Student: What is the target?

Tutor: A heavy metal sensor histidine kinase from Candidatus Woykebacteria, possibly just one domain of it.

Student: Here is its sequence: MKKLLIEWKHFDKEGETCSRCNETGVHIKQSIRELKTPLLKKGIEIQLRETKLTEDQMDKSNSLLFNGVPIEDVLNEVSVLRNTCNSCGDLTGNPCECRAVQTDNVTHDDIPKEIVKQAILSSIS

And the starting antibody Fv: VH: EVQLVESGGGLVQPGGSLRLSCAASGYTDEVVQMNWVRQAPGKGLEWVGMIIYIIGLTRYNQKFKDRFTISVDKSKNTLYLQMNSLRAEDTAVYYCARGDIVEFGYGGPYWGQGTLVTVSS VL: DIQMTQSPSSLSASVGDRVTITCRASKTIYDRLAWYQQKPGKAPKLLIYSASSLASGVPSRFSGSGSGTDFTLTISSLQPEDFATYYCQQSDLFSSTFGQGTKVEIK

Modelled complex:
Amino acid sequence: MKKLLIEWKHFDKEGETCSRCNETGVHIKQSIRELKTPLLKKGIEIQLRETKLTEDQMDKSNSLLFNGVPIEDVLNEVSVLRNTCNSCGDLTGNPCECRAVQTDNVTHDDIPKEIVKQAILSSIS
Amino acid sequence: EVQLVESGGGLVQPGGSLRLSCAASGYTDEVVQMNWVRQAPGKGLEWVGMIIYIIGLTRYNQKFKDRFTISVDKSKNTLYLQMNSLRAEDTAVYYCARGDIVEFGYGGPYWGQGTLVTVSS
Amino acid sequence: DIQMTQSPSSLSASVGDRVTITCRASKTIYDRLAWYQQKPGKAPKLLIYSASSLASGVPSRFSGSGSGTDFTLTISSLQPEDFATYYCQQSDLFSSTFGQGTKVEIK
């Protein structure tokens, strides 16, 4: 039985995360739900680990890793940038930037479900 | 056993359209990659595009992206290639090929026998 | 974009010869390489996947090696049914590229 460890790192303050991180979390869980049974039939078990980050680790917020490999290294068409994040600013009371992913010149503030599923398949092949 | 049968080839004039079909039979797996590959007379193999069943992802050789569309009808277990604005250089045998991403990586162990498309006046 | 350069484009050999065919990728493709055999009028047949894994039903005289950018298909002792054209193919979730082919002819 081979394992795929998905690690999702996100800023968390007193049990709350920003809306962008929350949407990424929803997409990750949906992707796992859709792929879990087909991949288990092929001898692959998906495990999700959430790593809660503090404010001093904000530059790493909304990171997604596949067996330790960041999504931007799993998918060659994905790049990472940081942009203004109002939801994070509301939680901290200070101006914030959050990680976003870019594909084909389109910036995604949360990580879309389709990108997560592509990364899962790329990591196991 | 997996079997693939292409159909829909024939003679068409330049600028015309044609839709190819690939009927799949036998066991099918949700982790399926389906490809279209063509071969012009006397030439090598050229990848046209693919679809990954479980996530609905389509990808194309950039050469064909604006003119060719890949789709699937899961209820009929049939892959399609819609070809528009055909040119003489599109004359080829068109194959469908199926792989299992997990077991064969991106290799294609299952091929049809091909269908000939001839584009000429 | 990844280019696949296959060498040689053709070769002549005798039954019993050891034959090697090489394929070079313009960027690392790790082990995402397949080898195919094709005879005139027939669909390609998968020989090797993931650079070195032998496909079911393929004789053990066929072997693949390499990783990264340089890959080799070896036929240890050529048989009459091995005269054909051979192709390498790189693939991932985003694209695929075939080499231009190697025609193996009887000497």

Where is the site?

Tutor: Mainly on helices, around Pro38 and Leu121, plus neighbouring loops. Antibody residues are labelled heavy or light and numbered sequentially along each chain; unlabelled residues are the target's. Every structure and outcome here is computed, not measured. Each mutant is built on the running best and compared with it.

Student: Heavy Gly105 has no steady target contact. How does G105P affect complex formation?

Tutor: It is predicted to be strongly disfavoured, with no reliable pose. Proline may restrict a backbone shape that CDR-H3 needs.

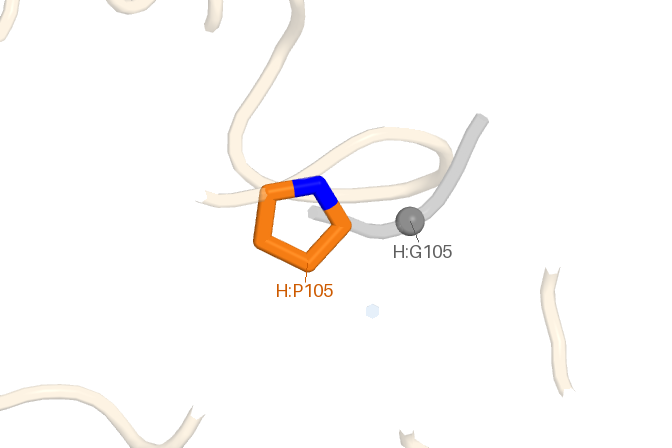
Heavy G105P overlaid on the earlier pose, with no target residue close enough to draw; close-ups show old side chains gray, new ones orange and target residues blue. Each close-up shows one of several predicted models, with close polar atoms joined by dashes; the text follows the consensus of the predictions, so the two can differ.

Student: Heavy Asp29 and Asp100 form salt bridges with Lys42, heavy Ile54 rests against Leu35 and Pro38, and heavy Ile55 against Lys117 and Leu121. What do heavy D29S, I54L, I55W and D100E together do to the interaction?

Tutor: They loosen it greatly in the model, leaving no dependable pose. Lost charge or tryptophan's bulk could be responsible, but neither is isolated.

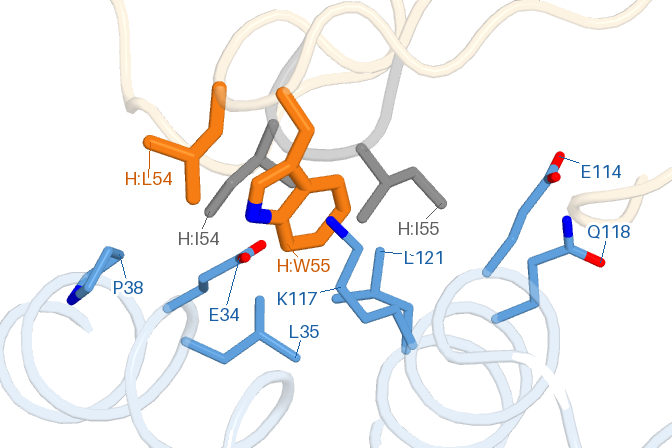
Heavy I55W and I54L near Leu35, Pro38, Lys117 and Leu121.

Student: Heavy Tyr106 lies against Ser125 and hydrogen-bonds to it. What does Y106H mean for engagement?

Tutor: Much weaker predicted engagement. No convincing pose emerges, so contacts cannot explain why the smaller ring fares poorly in this background.

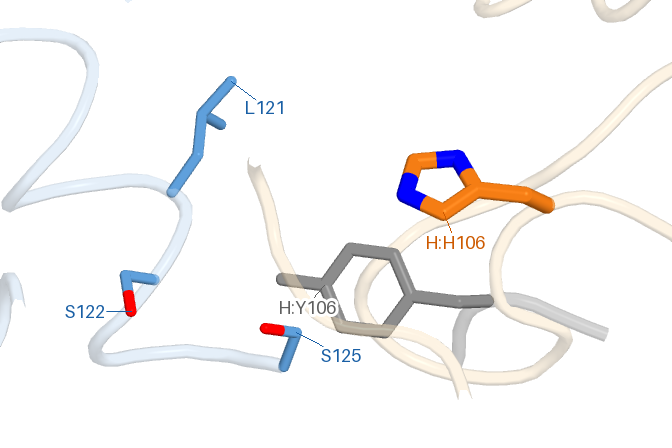
Heavy Y106H overlaid on the earlier pose, near Leu121, Ser122 and Ser125.

Student: Does heavy I55V, at the contact with Lys117 and Leu121, improve complementarity?

Tutor: No, predicted binding worsens sharply and the pose becomes uncertain. Valine is one carbon shorter and may underfill that hydrophobic contact.

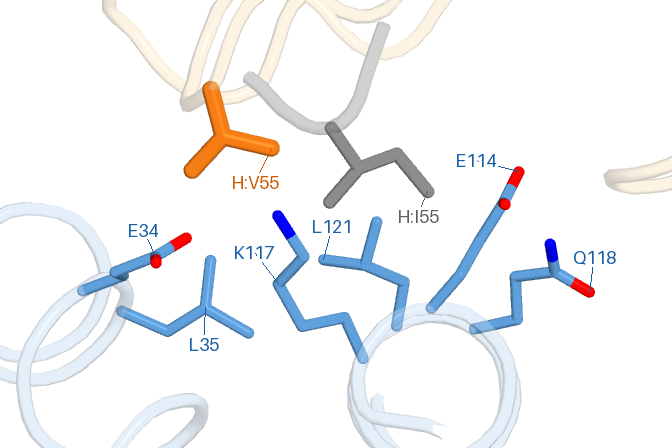
Heavy I55V near Lys117, Gln118 and Leu121.

Student: Heavy Ile52 grazes Leu121, heavy Arg59 pairs with Glu77, and light Asp92 brushes Asn76. Should heavy I52L, I55V and R59T with light D92A be avoided?

Tutor: As a set, yes: predicted binding drops steeply, without a credible pose. Heavy I55V does that alone, so the others cannot be judged.

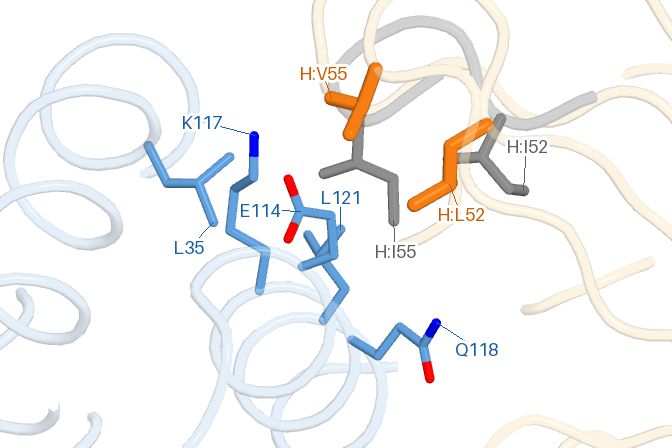
Heavy I55V and I52L near Lys117 and Leu121.

Student: Heavy Glu103 has no stable contact. Is E103D an upgrade or a downgrade?

Tutor: Neither; a predicted sideways move. The aspartate forms a salt bridge with Lys42, perhaps adding little because that lysine already has acidic partners. The starting design stays.

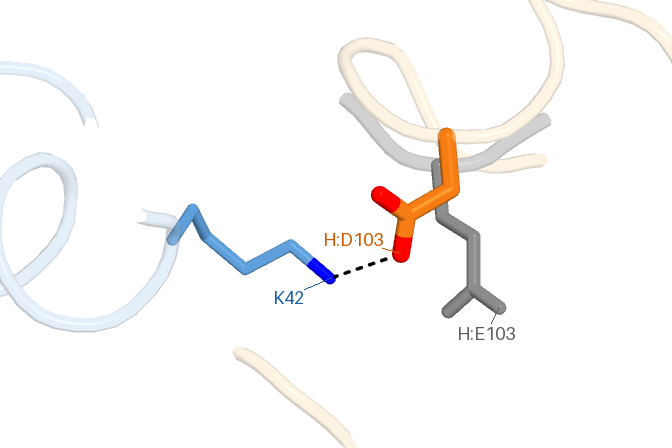
Heavy E103D beside Lys42.

Student: Heavy Ile101 only skims Leu121 and Ser125. How does I101T affect complex formation?

Tutor: It is predicted to be heavily disfavoured, and no pose is trustworthy. Such faint contacts explain little, though the isoleucine may support its loop.

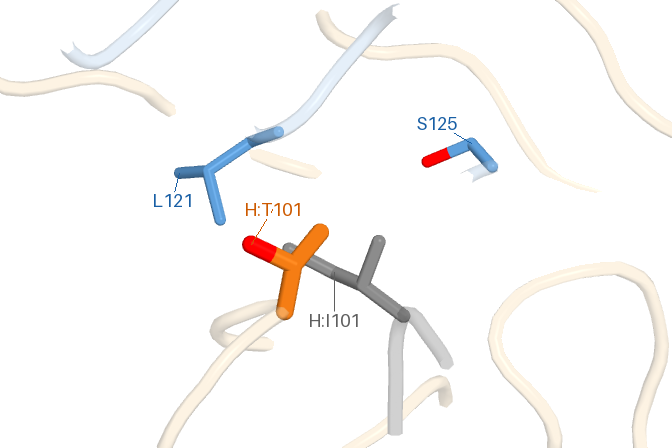
Heavy I101T near Leu121 and Ser125.

Student: Heavy Val31 just reaches Pro38, Leu39 and Lys42. What does V31L do to the interaction?

Tutor: It tightens the modelled interaction and becomes the running best. Leucine packs against all three, its extra length probably closing a gap over this largely nonpolar surface. Light Phe94 also gains contact with Asn76.

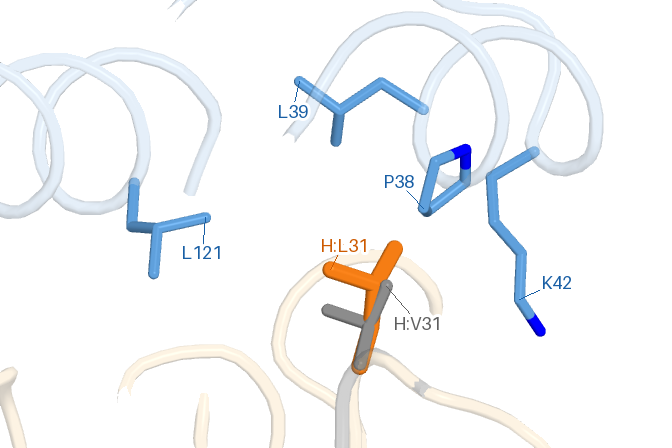
Heavy V31L near Pro38, Leu39 and Lys42.

Student: Light Arg32 hydrogen-bonds to the backbone of Ser122. What follows for engagement from R32K?

Tutor: Stronger predicted engagement, so it is carried forward. Lysine instead bonds to the backbone of Ser125 and lies against that residue. Its slimmer tip may fit the target's chain end better.

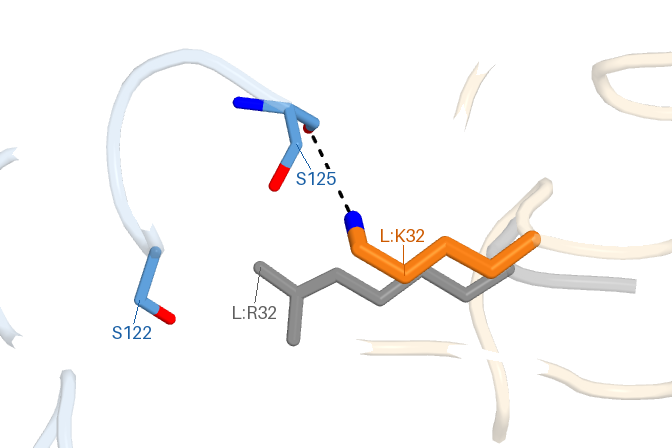
Light R32K near Ser122 and Ser125.

Student: Heavy Leu57 contacts Gln118, and we know what heavy Leu31, Ile54 and Tyr106 touch. Do heavy L31V, I54T, L57I and Y106S improve complementarity?

Tutor: No, predicted binding worsens greatly, and the pose shifts. Heavy Ile57 keeps Gln118, but heavy Val31 holds only Pro38, and heavy Thr54 and Ser106 lose steady contact. Heavy Ile55 and Val102 lose packing too, which new contacts, including a heavy Glu30 bridge to Lys41, do not offset. Shrinking several side chains probably leaves gaps.

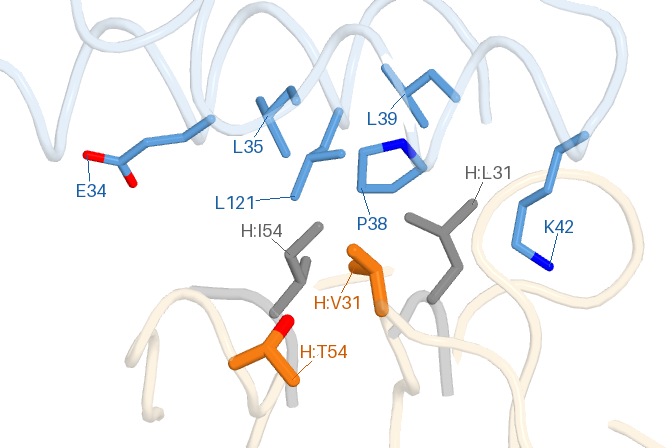
Heavy L31V and I54T near Leu35, Pro38, Leu39 and Lys42.

Student: In the running best, heavy Glu103 now pairs with Lys42. Should E103D be avoided here?

Tutor: Not necessarily; it is predicted to be neutral, and is not kept. Aspartate retains the bridge and adds packing, suggesting either acid serves.

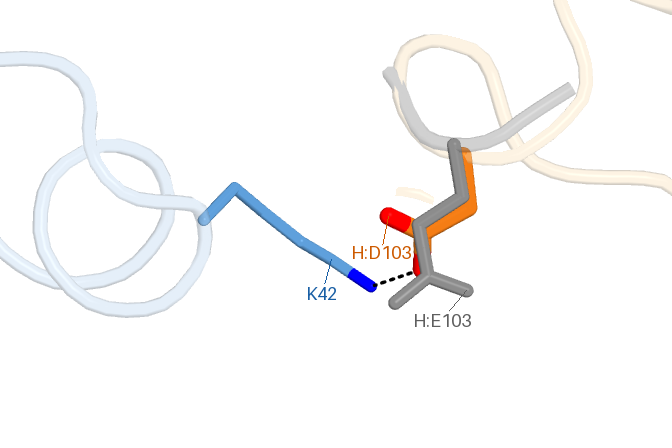
Heavy E103D next to Lys42.

Student: Light Leu93 sits against Gln118 and Ser122. Is L93H an upgrade or a downgrade?

Tutor: A large predicted downgrade, with no settled pose. A flat, polar ring probably fits this helix face less well than leucine.

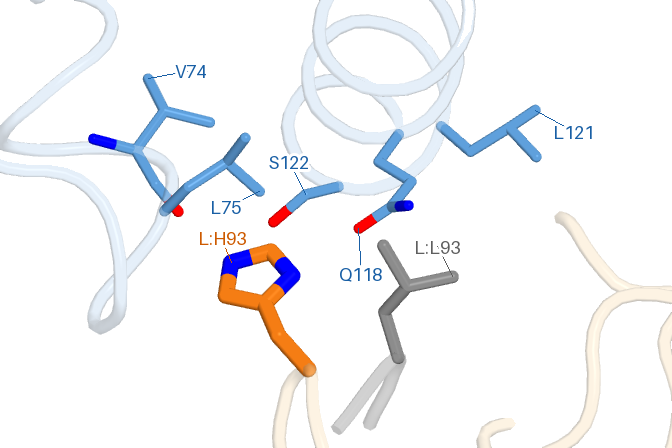
Light L93H overlaid on the earlier pose, near Gln118, Leu121 and Ser122.

Student: Heavy Asp29 and Asp100 pair with Lys42, heavy Leu31 covers Pro38, Leu39 and Lys42, and heavy Ile55 meets Lys117, Gln118 and Leu121. How do heavy D29W, L31I, I55L and D100N affect complex formation?

Tutor: It is predicted to be strongly disfavoured, and the pose is unresolved. Two acids vanish while two packing residues change shape, so the cause is unclear.

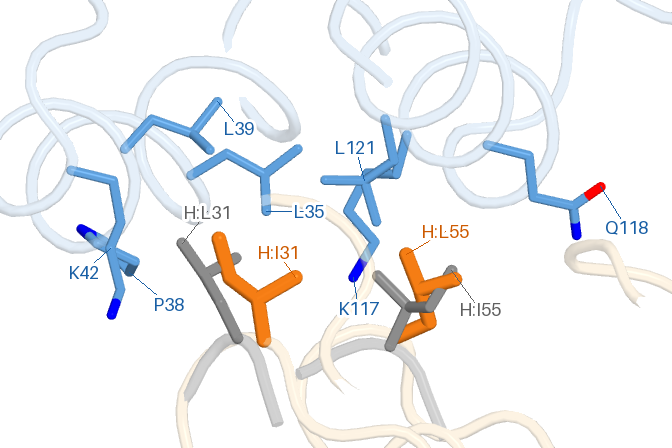
Heavy L31I and I55L near Pro38, Leu39, Lys42 and Leu121.

Student: Heavy Ile52 grazes Leu121, heavy Asp100 and Glu103 pair with Lys42, and heavy Tyr106 bonds to Ser125. What do heavy I52L, D100N, E103D and Y106H do to the interaction?

Tutor: They tighten it in the model, and all four join the running best. Heavy Leu52 still grazes Leu121, heavy Asn100 only brushes Lys42, heavy Asp103 keeps the bridge, and heavy His106 preserves both Ser125 contacts. Light Leu93 gains Leu121, while heavy Leu31 loses Pro38 and light Lys32 loses its Ser125 packing. These contacts do not explain the gain, and no substitution can take sole credit. Since heavy Y106H alone fares badly in the starting design, context seems to matter.

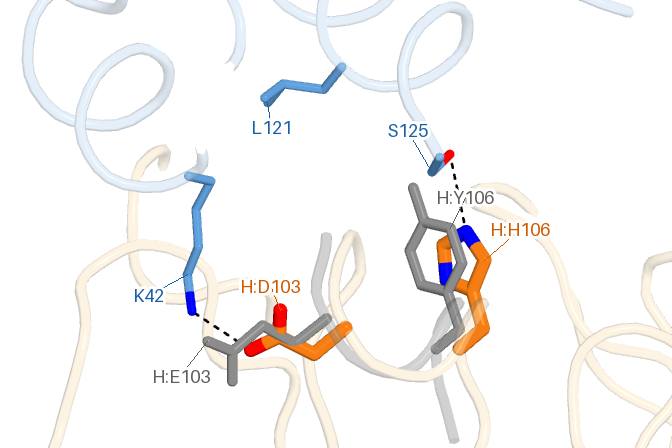
Heavy Y106H and E103D near Lys42, Leu121 and Ser125.

Student: Light Ser91 makes no lasting contact. What does S91A mean for engagement?

Tutor: Probably no change in predicted engagement, and it is not adopted. Alanine makes no steady contact either.

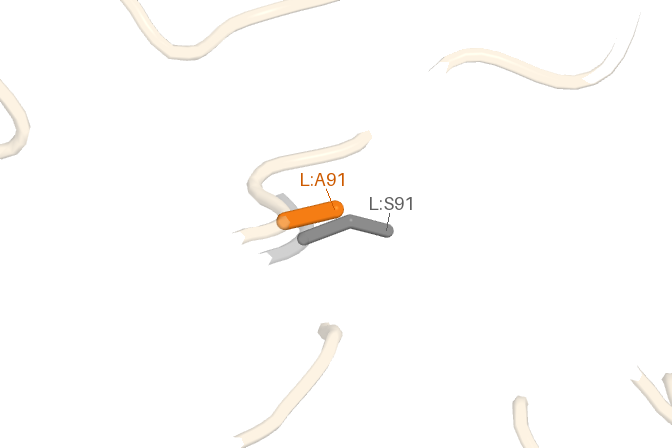
Light S91A, with no target residue close enough to draw.

Student: Heavy Leu52 skims Leu121 and heavy Asp103 pairs with Lys42, while light Asp31 and Ser52 lack steady contacts. Do heavy L52I and D103E with light D31N and S52T improve complementarity?

Tutor: No, predicted binding worsens. Those positions' contacts are unchanged; heavy Leu31 regains Pro38 and light Phe94 loses Asn76. That offers no clear explanation.

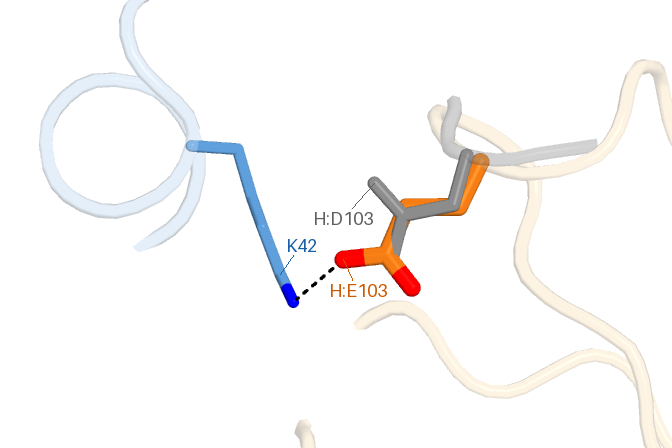
Heavy D103E beside Lys42.

Student: Which design is best overall?

Tutor: The one carrying heavy V31L, I52L, D100N, E103D and Y106H with light R32K. It is predicted to be far better than the start, with moderate confidence in its interface: VH: EVQLVESGGGLVQPGGSLRLSCAASGYTDELVQMNWVRQAPGKGLEWVGMILYIIGLTRYNQKFKDRFTISVDKSKNTLYLQMNSLRAEDTAVYYCARGNIVDFGHGGPYWGQGTLVTVSS VL: DIQMTQSPSSLSASVGDRVTITCRASKTIYDKLAWYQQKPGKAPKLLIYSASSLASGVPSRFSGSGSGTDFTLTISSLQPEDFATYYCQQSDLFSSTFGQGTKVEIK

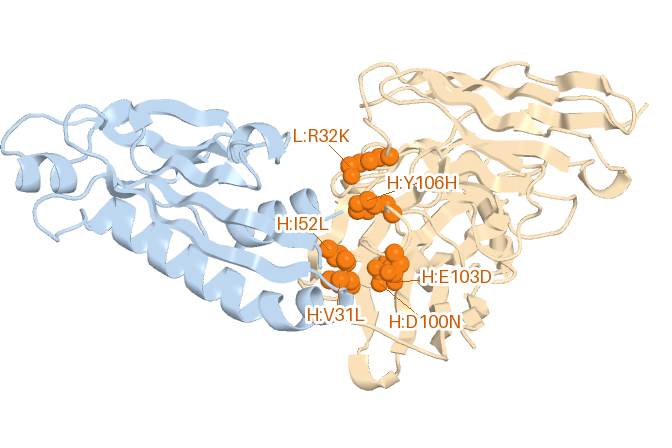
The final complex, target pale blue and binder pale orange, with side chains that differ from the start as orange spheres.

Student: What does this target want from a binder?

Tutor: The predictions favor well-fitted hydrophobic side chains on its helices: leucine at heavy 31 against Leu39 and Lys42, isoleucine at heavy 55 and 101 around Leu121, and leucine at light 93. Heavy Ile54, heavy Val102 and light Phe94 extend that packing.

Around it, the favored design offers acids at heavy 29 and 103 to Lys42, heavy Arg59 to Glu77, and hydrogen bonds from light Lys32 and heavy 106 to Ser125, with tyrosine or histidine at the latter depending on context.

The predictions argue against shortening heavy Ile55, putting polar residues at heavy 101 or light 93, and replacing heavy Gly105 with proline.